# Side-chain swaps in a nanobody modelled against Cmr5

The target was the CRISPR type III-B/RAMP module-associated protein Cmr5 from Marinobacterium, possibly a single domain of it.

Target sequence: MSPRKSVETASRQQTIAQQRAGFALKKVLAVTPDKETANRFKAYANSLPAMIQTNGIGQALAFAKMKGNGRGPEASAWLALYKAVSEWLTTGERGIWPAQQDVMEAIVAGDQYQYQRAHAEAQALLSWIKQFARAEIAGDSHE

Starting nanobody (VHH, 113 residues): EVQLVESGGGVVQPGGSLRLSCVASRIIVRTKIMAWYRQTPGNQRDWLATIFAGDYTVYADSVKGRFTVSRDNAKNTVYLQMNSLRPEDTALYYCRDILRGYWGQGTLVTVSS

Modelled complex:
């Protein structure tokens, strides 16, 4: 039995959990240069998981997208957060909707199983985004 | 309580290489998300590279392909291998336990002819 095959299979397939954390980190780091946007992004990353739990992922993301359609740091922060979740769900090897360009279109067309997976993946991603935003965005010295 | 001690900085010519070390105490680096940052005078610290549990790594675009982060769990040490160094890599380099927020004191790298 080749130890190369079993070790390489485990090594080559980064776990979805590792990919999710790395993706979240990069998205948080992308907002840090604009301090006003970054501070709002951190606040909204704390709020969006509860909105998803209460109102469902479709309504919560539609809200974020709508808020992101304005001007200023609040809109920029909502758009960044929306885009992060949308990209995670619609791109990459583990994308729920890898052929879609935008998550709202995918949610409208998707089935109940895809909706439940999207809910779980969005919450898992947002947990990392919240933690990295707390770590990387100035003005928060606590967890 | 947690201490992160960077070392290995120095003066090197453009195109050269250095390996930085970050020795940790009071945490076990094997299970932590550890990262390298750098800072030039008058600027905020810039993220460079992160190593996750299981040795998954991510890099800033500015250093991808030139820098490699790794760790030696037996020595409780995180490394940054820096190759093809350029004058713009001159900075104070910091190691960090990203989620706990601990920083080292930094080690200076100067790249000049």

The site was helical, with one stretch of the target running from Gln18 to Leu29 and another from Trp128 to Glu136. The nanobody met the first with CDR2 and the second with CDR1 and CDR3, and its framework reached both. Numbering is sequential along each chain and follows no antibody scheme.

All structures and outcomes here were computed, and none was measured at the bench. Each trial was compared with the parent, meaning the best design up to that point.

Trial 1. Swapping isoleucine 33 to leucine in CDR1 gave a far poorer predicted binder. Ile33 had rested against the target's Trp128 and Phe132, whereas the variant could not be placed reliably. The two side chains share size and hydrophobicity but branch at different carbons, which suggests that this aromatic patch selected for shape.

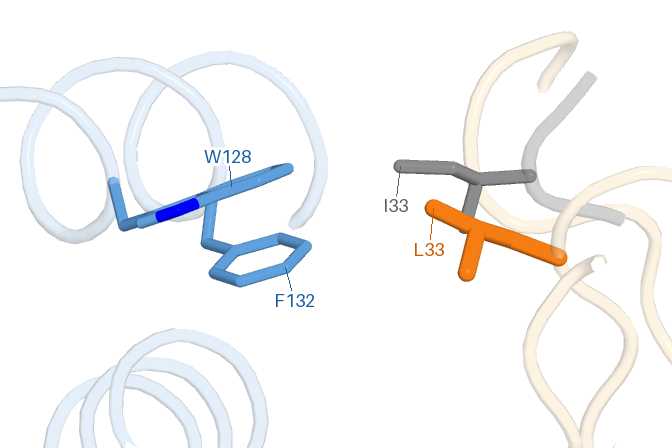
Isoleucine 33 to leucine beside Trp128 and Phe132, with the old side chain in gray, the new one in orange and target residues in blue. In every panel, a dashed line is a polar contact in that particular model; the text goes by what most predictions agree on, which may be fewer bonds.

Trial 2. Alanine 53 to proline, in CDR2, ranked higher and became the parent. Both residues made a backbone hydrogen bond to the target's Gln18, and the neighboring binder residue Phe52 lost its contact with target Phe132. These contacts did not explain the gain. Proline restricts backbone rotation and may have steadied the loop in a suitable shape.

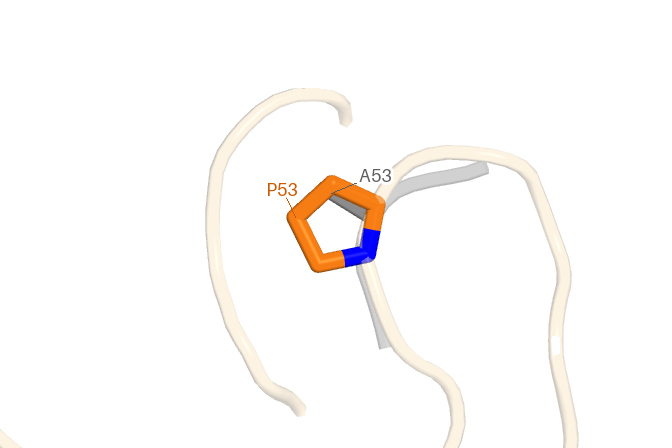
Alanine 53 to proline, with no target residue near enough to be drawn.

Trial 3. The CDR3 swap of arginine 96 to valine was strongly disfavored by the calculation. Arg96 had formed a salt bridge with target Glu136 and a hydrogen bond to the backbone of target Ala135. Short, nonpolar valine can supply neither, which probably explains why no dependable binding mode emerged.

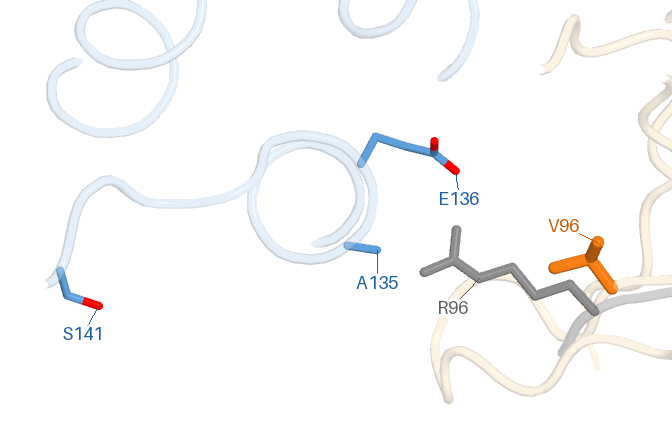
Arginine 96 to valine, shown with the target's Ala135, Glu136 and Ser141.

Trial 4. With tyrosine 56 changed to glutamine in CDR2, the design was predicted to bind much worse. The tyrosine had lain against the target's Gln18 and Gln19, and without it the complex was too uncertain to interpret. Flexible glutamine can make hydrogen bonds, but it was presumably a poor substitute for the broad, rigid face of a ring.

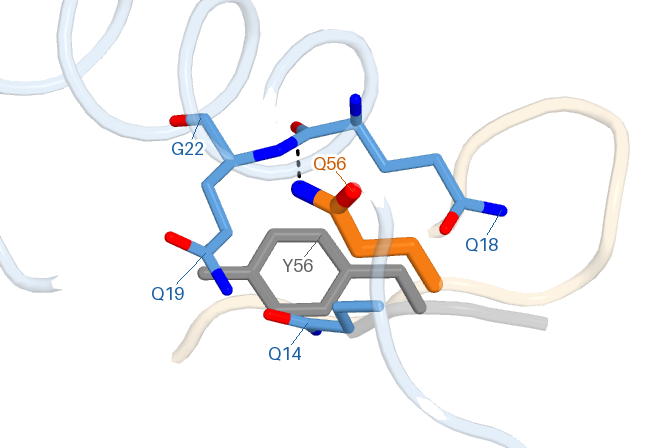
Tyrosine 56 to glutamine, shown with the target's Gln14, Gln18, Gln19 and Gly22.

Trial 5. Valine 58 to isoleucine, also in CDR2, was superior by the score and was carried forward with Pro53. Valine had only grazed the target's Gly22 and Lys26, while isoleucine packed against both and reached Leu25. The nanobody shifted on the target, and its framework Trp47 lost contact with Leu25. Glycine leaves open space on a helix surface, which the extra carbon probably helped to fill.

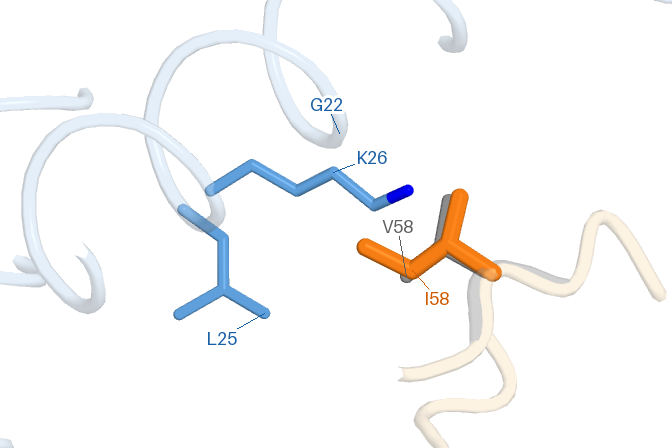
Valine 58 to isoleucine near the target's Gly22, Leu25 and Lys26, with the old binder laid onto the new pose.

Trial 6. Proline 53 to glutamate and tyrosine 56 to phenylalanine in CDR2, together with leucine 99 to arginine in CDR3, ranked far lower. In the parent, Pro53 now only brushed target Gln18, Tyr56 covered Gln14, Gln18 and Gln19, and Leu99 lay against Gln131 and Phe132. The variant had no reliable placement. Lost loop rigidity, the missing hydroxyl or a charge beside Phe132 could each have contributed.

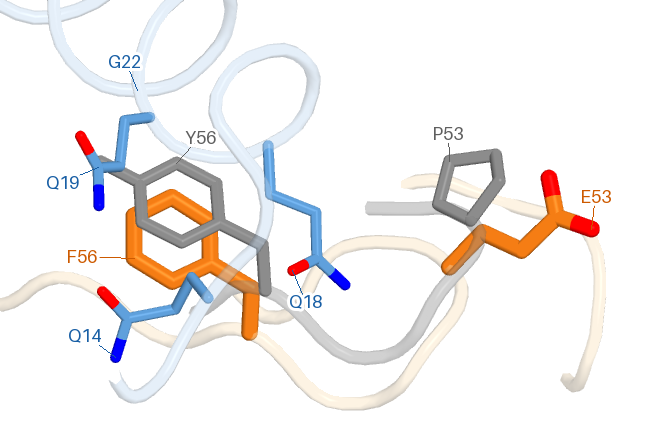
Tyrosine 56 to phenylalanine and proline 53 to glutamate, shown with the target's Gln14, Gln18, Gln19 and Gly22.

Trial 7. Combining tyrosine 56 to phenylalanine, isoleucine 58 to threonine and leucine 99 to arginine was markedly inferior by the score. The model again found no convincing complex. Threonine put a smaller, polar group where Ile58 had packed on the target's Gly22, Leu25 and Lys26. The other two swaps were shared with trial 6, making them suspects, but neither was tested alone.

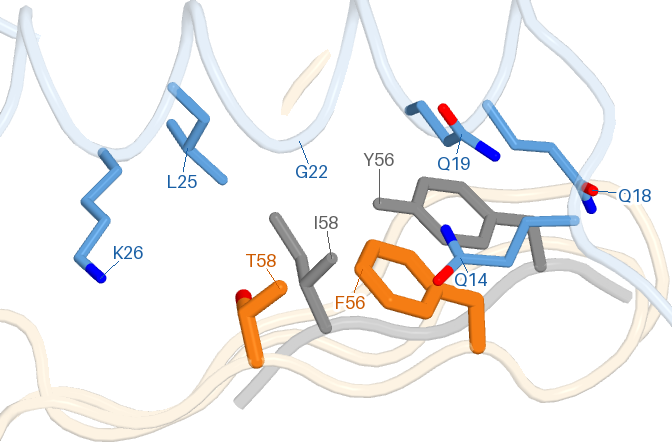
Tyrosine 56 to phenylalanine and isoleucine 58 to threonine, shown with the target's Gln14, Gln18, Gln19, Gly22, Leu25 and Lys26.

Trial 8. Arginine 30 to glutamate, in CDR1, ranked about level with the parent and was not retained. Neither residue made a persistent contact with the target, consistent with a position where even reversing the charge mattered little.

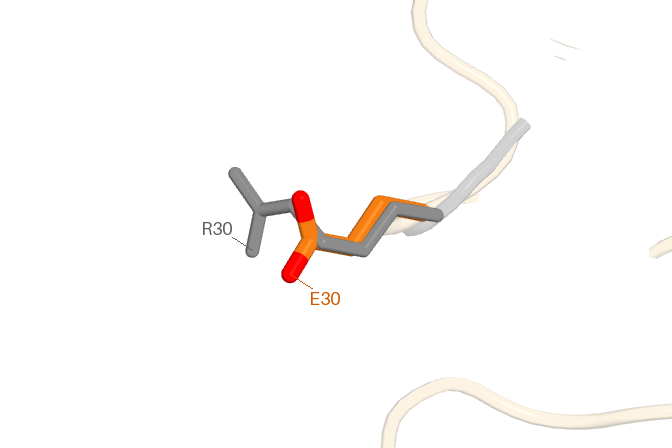
Arginine 30 to glutamate, with no target residue close enough to appear.

Trial 9. Changing isoleucine 28 to aspartate in CDR1 left predicted binding essentially unchanged, and the parent stood. This position stayed clear of the target before and after, so there was apparently no interface packing for the small, charged residue to disturb.

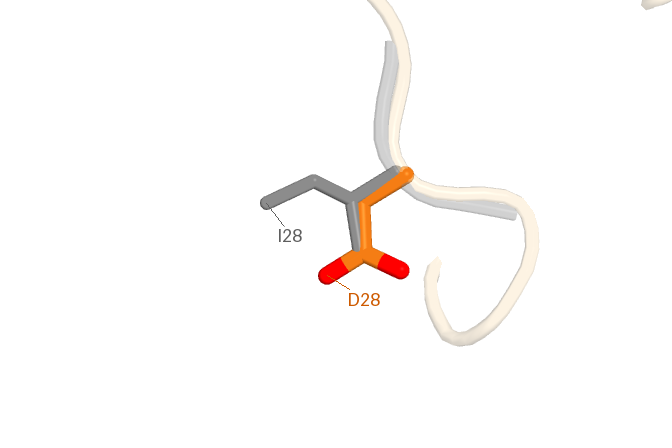
Isoleucine 28 to aspartate, with no target residue within drawing range.

Trial 10. Tyrosine 59 to phenylalanine, in CDR2, was neither favored nor disfavored by the calculation, and tyrosine was kept. The hydrogen bond to target Lys26 survived. Because the binder made it through its backbone, the hydroxyl was apparently dispensable.

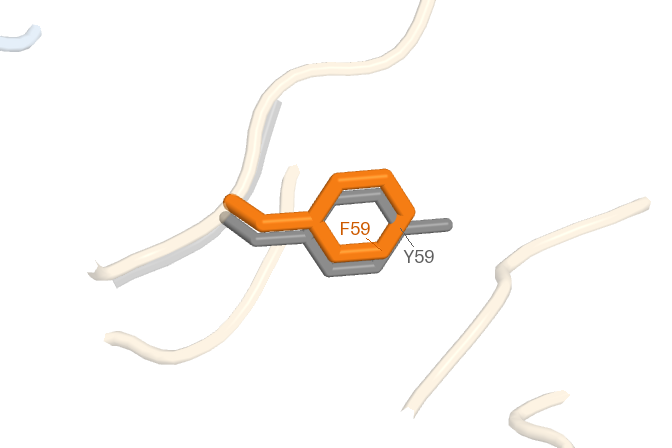
Tyrosine 59 to phenylalanine, drawn without target residues because none was near enough.

Trial 11. Leucine 99 to asparagine in CDR3 produced a much poorer predicted binder. Leucine had packed against the target's Gln131 and Phe132, and the variant lacked a trustworthy pose. Asparagine is similarly branched but polar, so this spot probably needed a hydrophobic surface.

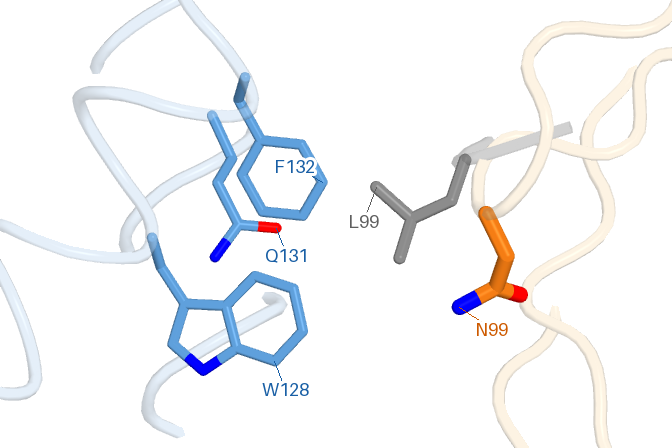
Leucine 99 to asparagine beside the target's Trp128, Gln131 and Phe132.

Trial 12. The calculation heavily disfavored phenylalanine 52 to tryptophan in CDR2. Tryptophan kept the contacts with target Ala21 and Gly22 and added Phe132, but the binder's Ile58 lost contact with target Leu25. The larger ring may have been too bulky to let its neighbors settle closely, outweighing the added contact.

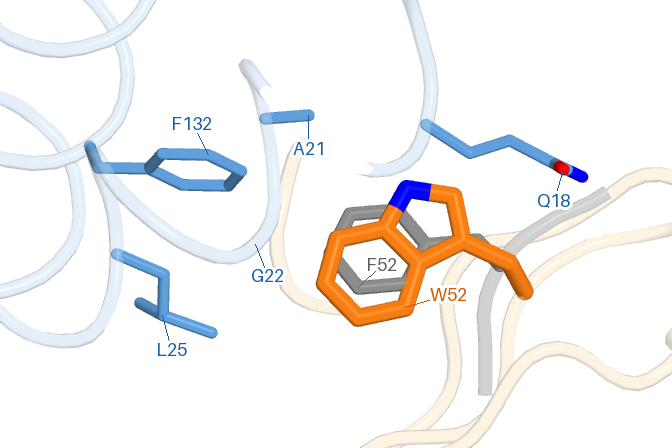
Phenylalanine 52 to tryptophan among the target's Gln18, Ala21, Gly22, Leu25 and Phe132.

Trial 13. Leucine 99 to tyrosine ranked far below the parent. The packing on target Gln131 and Phe132 gave way to an uncertain complex. An aromatic partner for Phe132 is chemically plausible, but the long ring and its polar tip may have fitted poorly.

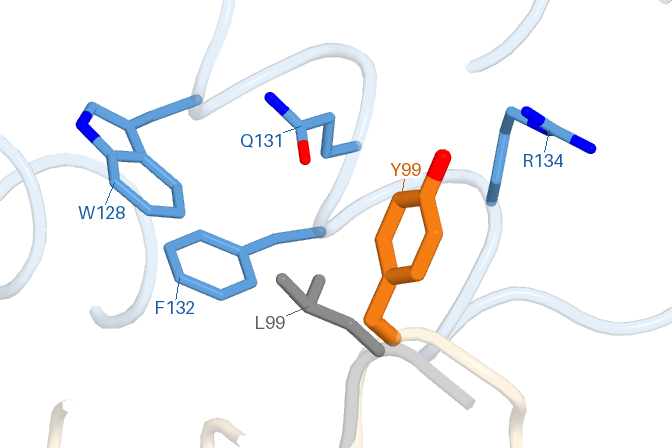
Leucine 99 to tyrosine beside the target's Trp128, Gln131, Phe132 and Arg134.

Trial 14. Shortening leucine 99 to alanine gave a design predicted to bind far worse. No reliable pose was obtained. A methyl group is nonpolar but probably too short to cover target Gln131 and Phe132, implying that size mattered here as well as hydrophobicity.

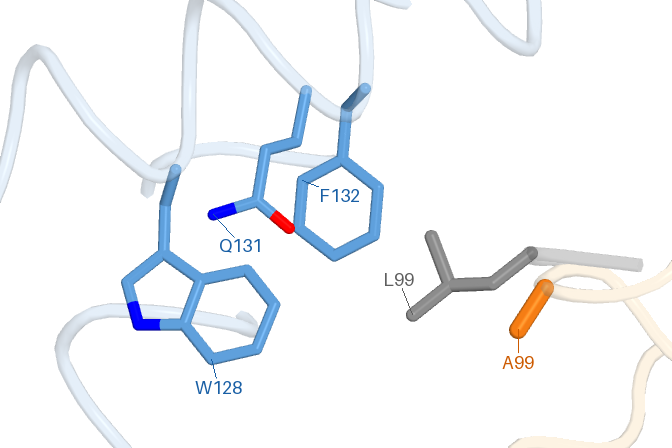
Leucine 99 to alanine beside the target's Trp128, Gln131 and Phe132.

Trial 15. Phenylalanine 52 to isoleucine and aspartate 55 to glutamate in CDR2, with leucine 99 to phenylalanine in CDR3, were together greatly inferior by the score. Ile52 kept target Ala21 but lost Gly22, and position 55 had no steady contact in either form. Phe99 retained target Gln131 and Phe132 and gained Trp128. Thinner packing at 52 or crowding at 99 may have been responsible, but the trial could not separate them.

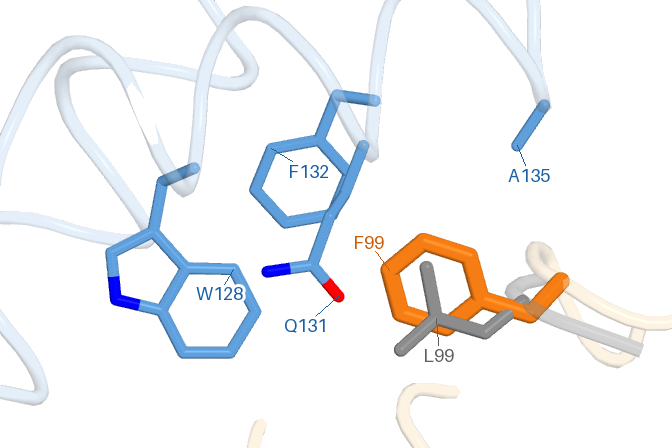
Leucine 99 to phenylalanine, shown with the target's Trp128, Gln131, Phe132 and Ala135.

Trial 16. Isoleucine 28 to aspartate and arginine 30 to glutamate in CDR1, with arginine 100 to glycine in CDR3, yielded a better predicted binder and the new parent. None of these positions held a lasting contact before or after, so contacts offered no explanation. The first two swaps had been neutral singly, but Gly100 was never tested alone and could not be given the credit. A more negative net charge or greater freedom in CDR3 may have helped.

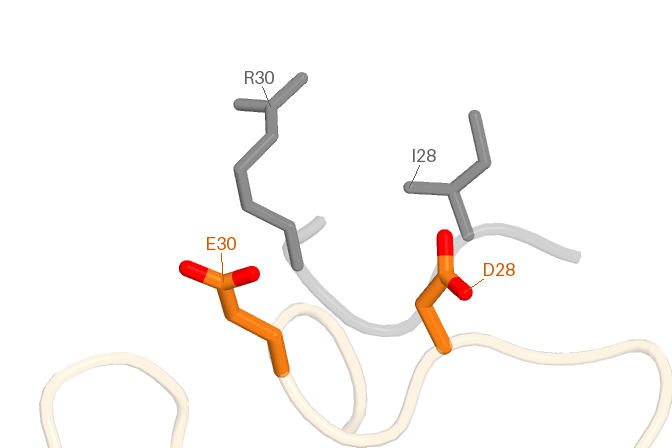
Isoleucine 28 to aspartate and arginine 30 to glutamate, with no target residue near enough to be shown.

The design from trial 16 was the best overall, carrying Asp28, Glu30, Pro53, Ile58 and Gly100. It ranked far higher than the starting nanobody, although confidence in its predicted interface was only moderate.

Final sequence: EVQLVESGGGVVQPGGSLRLSCVASRIDVETKIMAWYRQTPGNQRDWLATIFPGDYTIYADSVKGRFTVSRDNAKNTVYLQMNSLRPEDTALYYCRDILGGYWGQGTLVTVSS

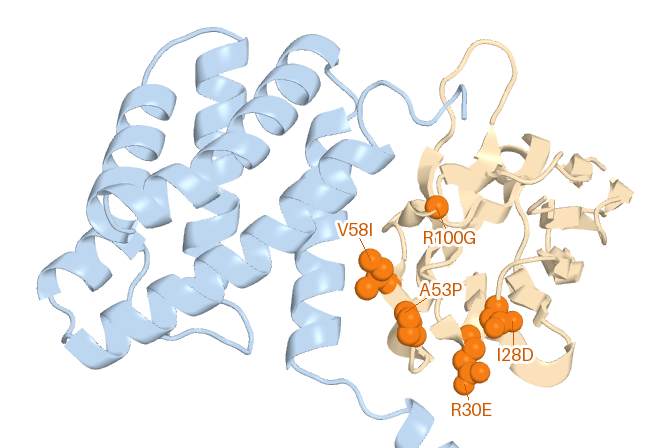
The whole final complex, with the target in pale blue, the binder in pale orange and side chains that differ from the start as orange spheres.

For this target, the predictions favored closely fitted hydrophobic residues around Trp128 and Phe132: isoleucine at binder position 33 and leucine at 99, accompanied by the untested Ile98. Along the target's Gln18 to Lys26, they favored phenylalanine at 52, proline at 53, tyrosine at 56 and the longer reach of isoleucine at 58. Arginine was preferred at 96, where it paired with target Glu136. Binder residues Tyr37, Trp47 and Thr50 also lay in the interface but were never varied. Positions 28 and 30 tolerated acidic residues, and 59 did not need its hydroxyl. The changes to avoid, by these predictions, were altered branching at 33, added bulk at 52, loss of the ring at 56, a short nonpolar residue at 96, and a smaller, polar or bulkier residue at 99.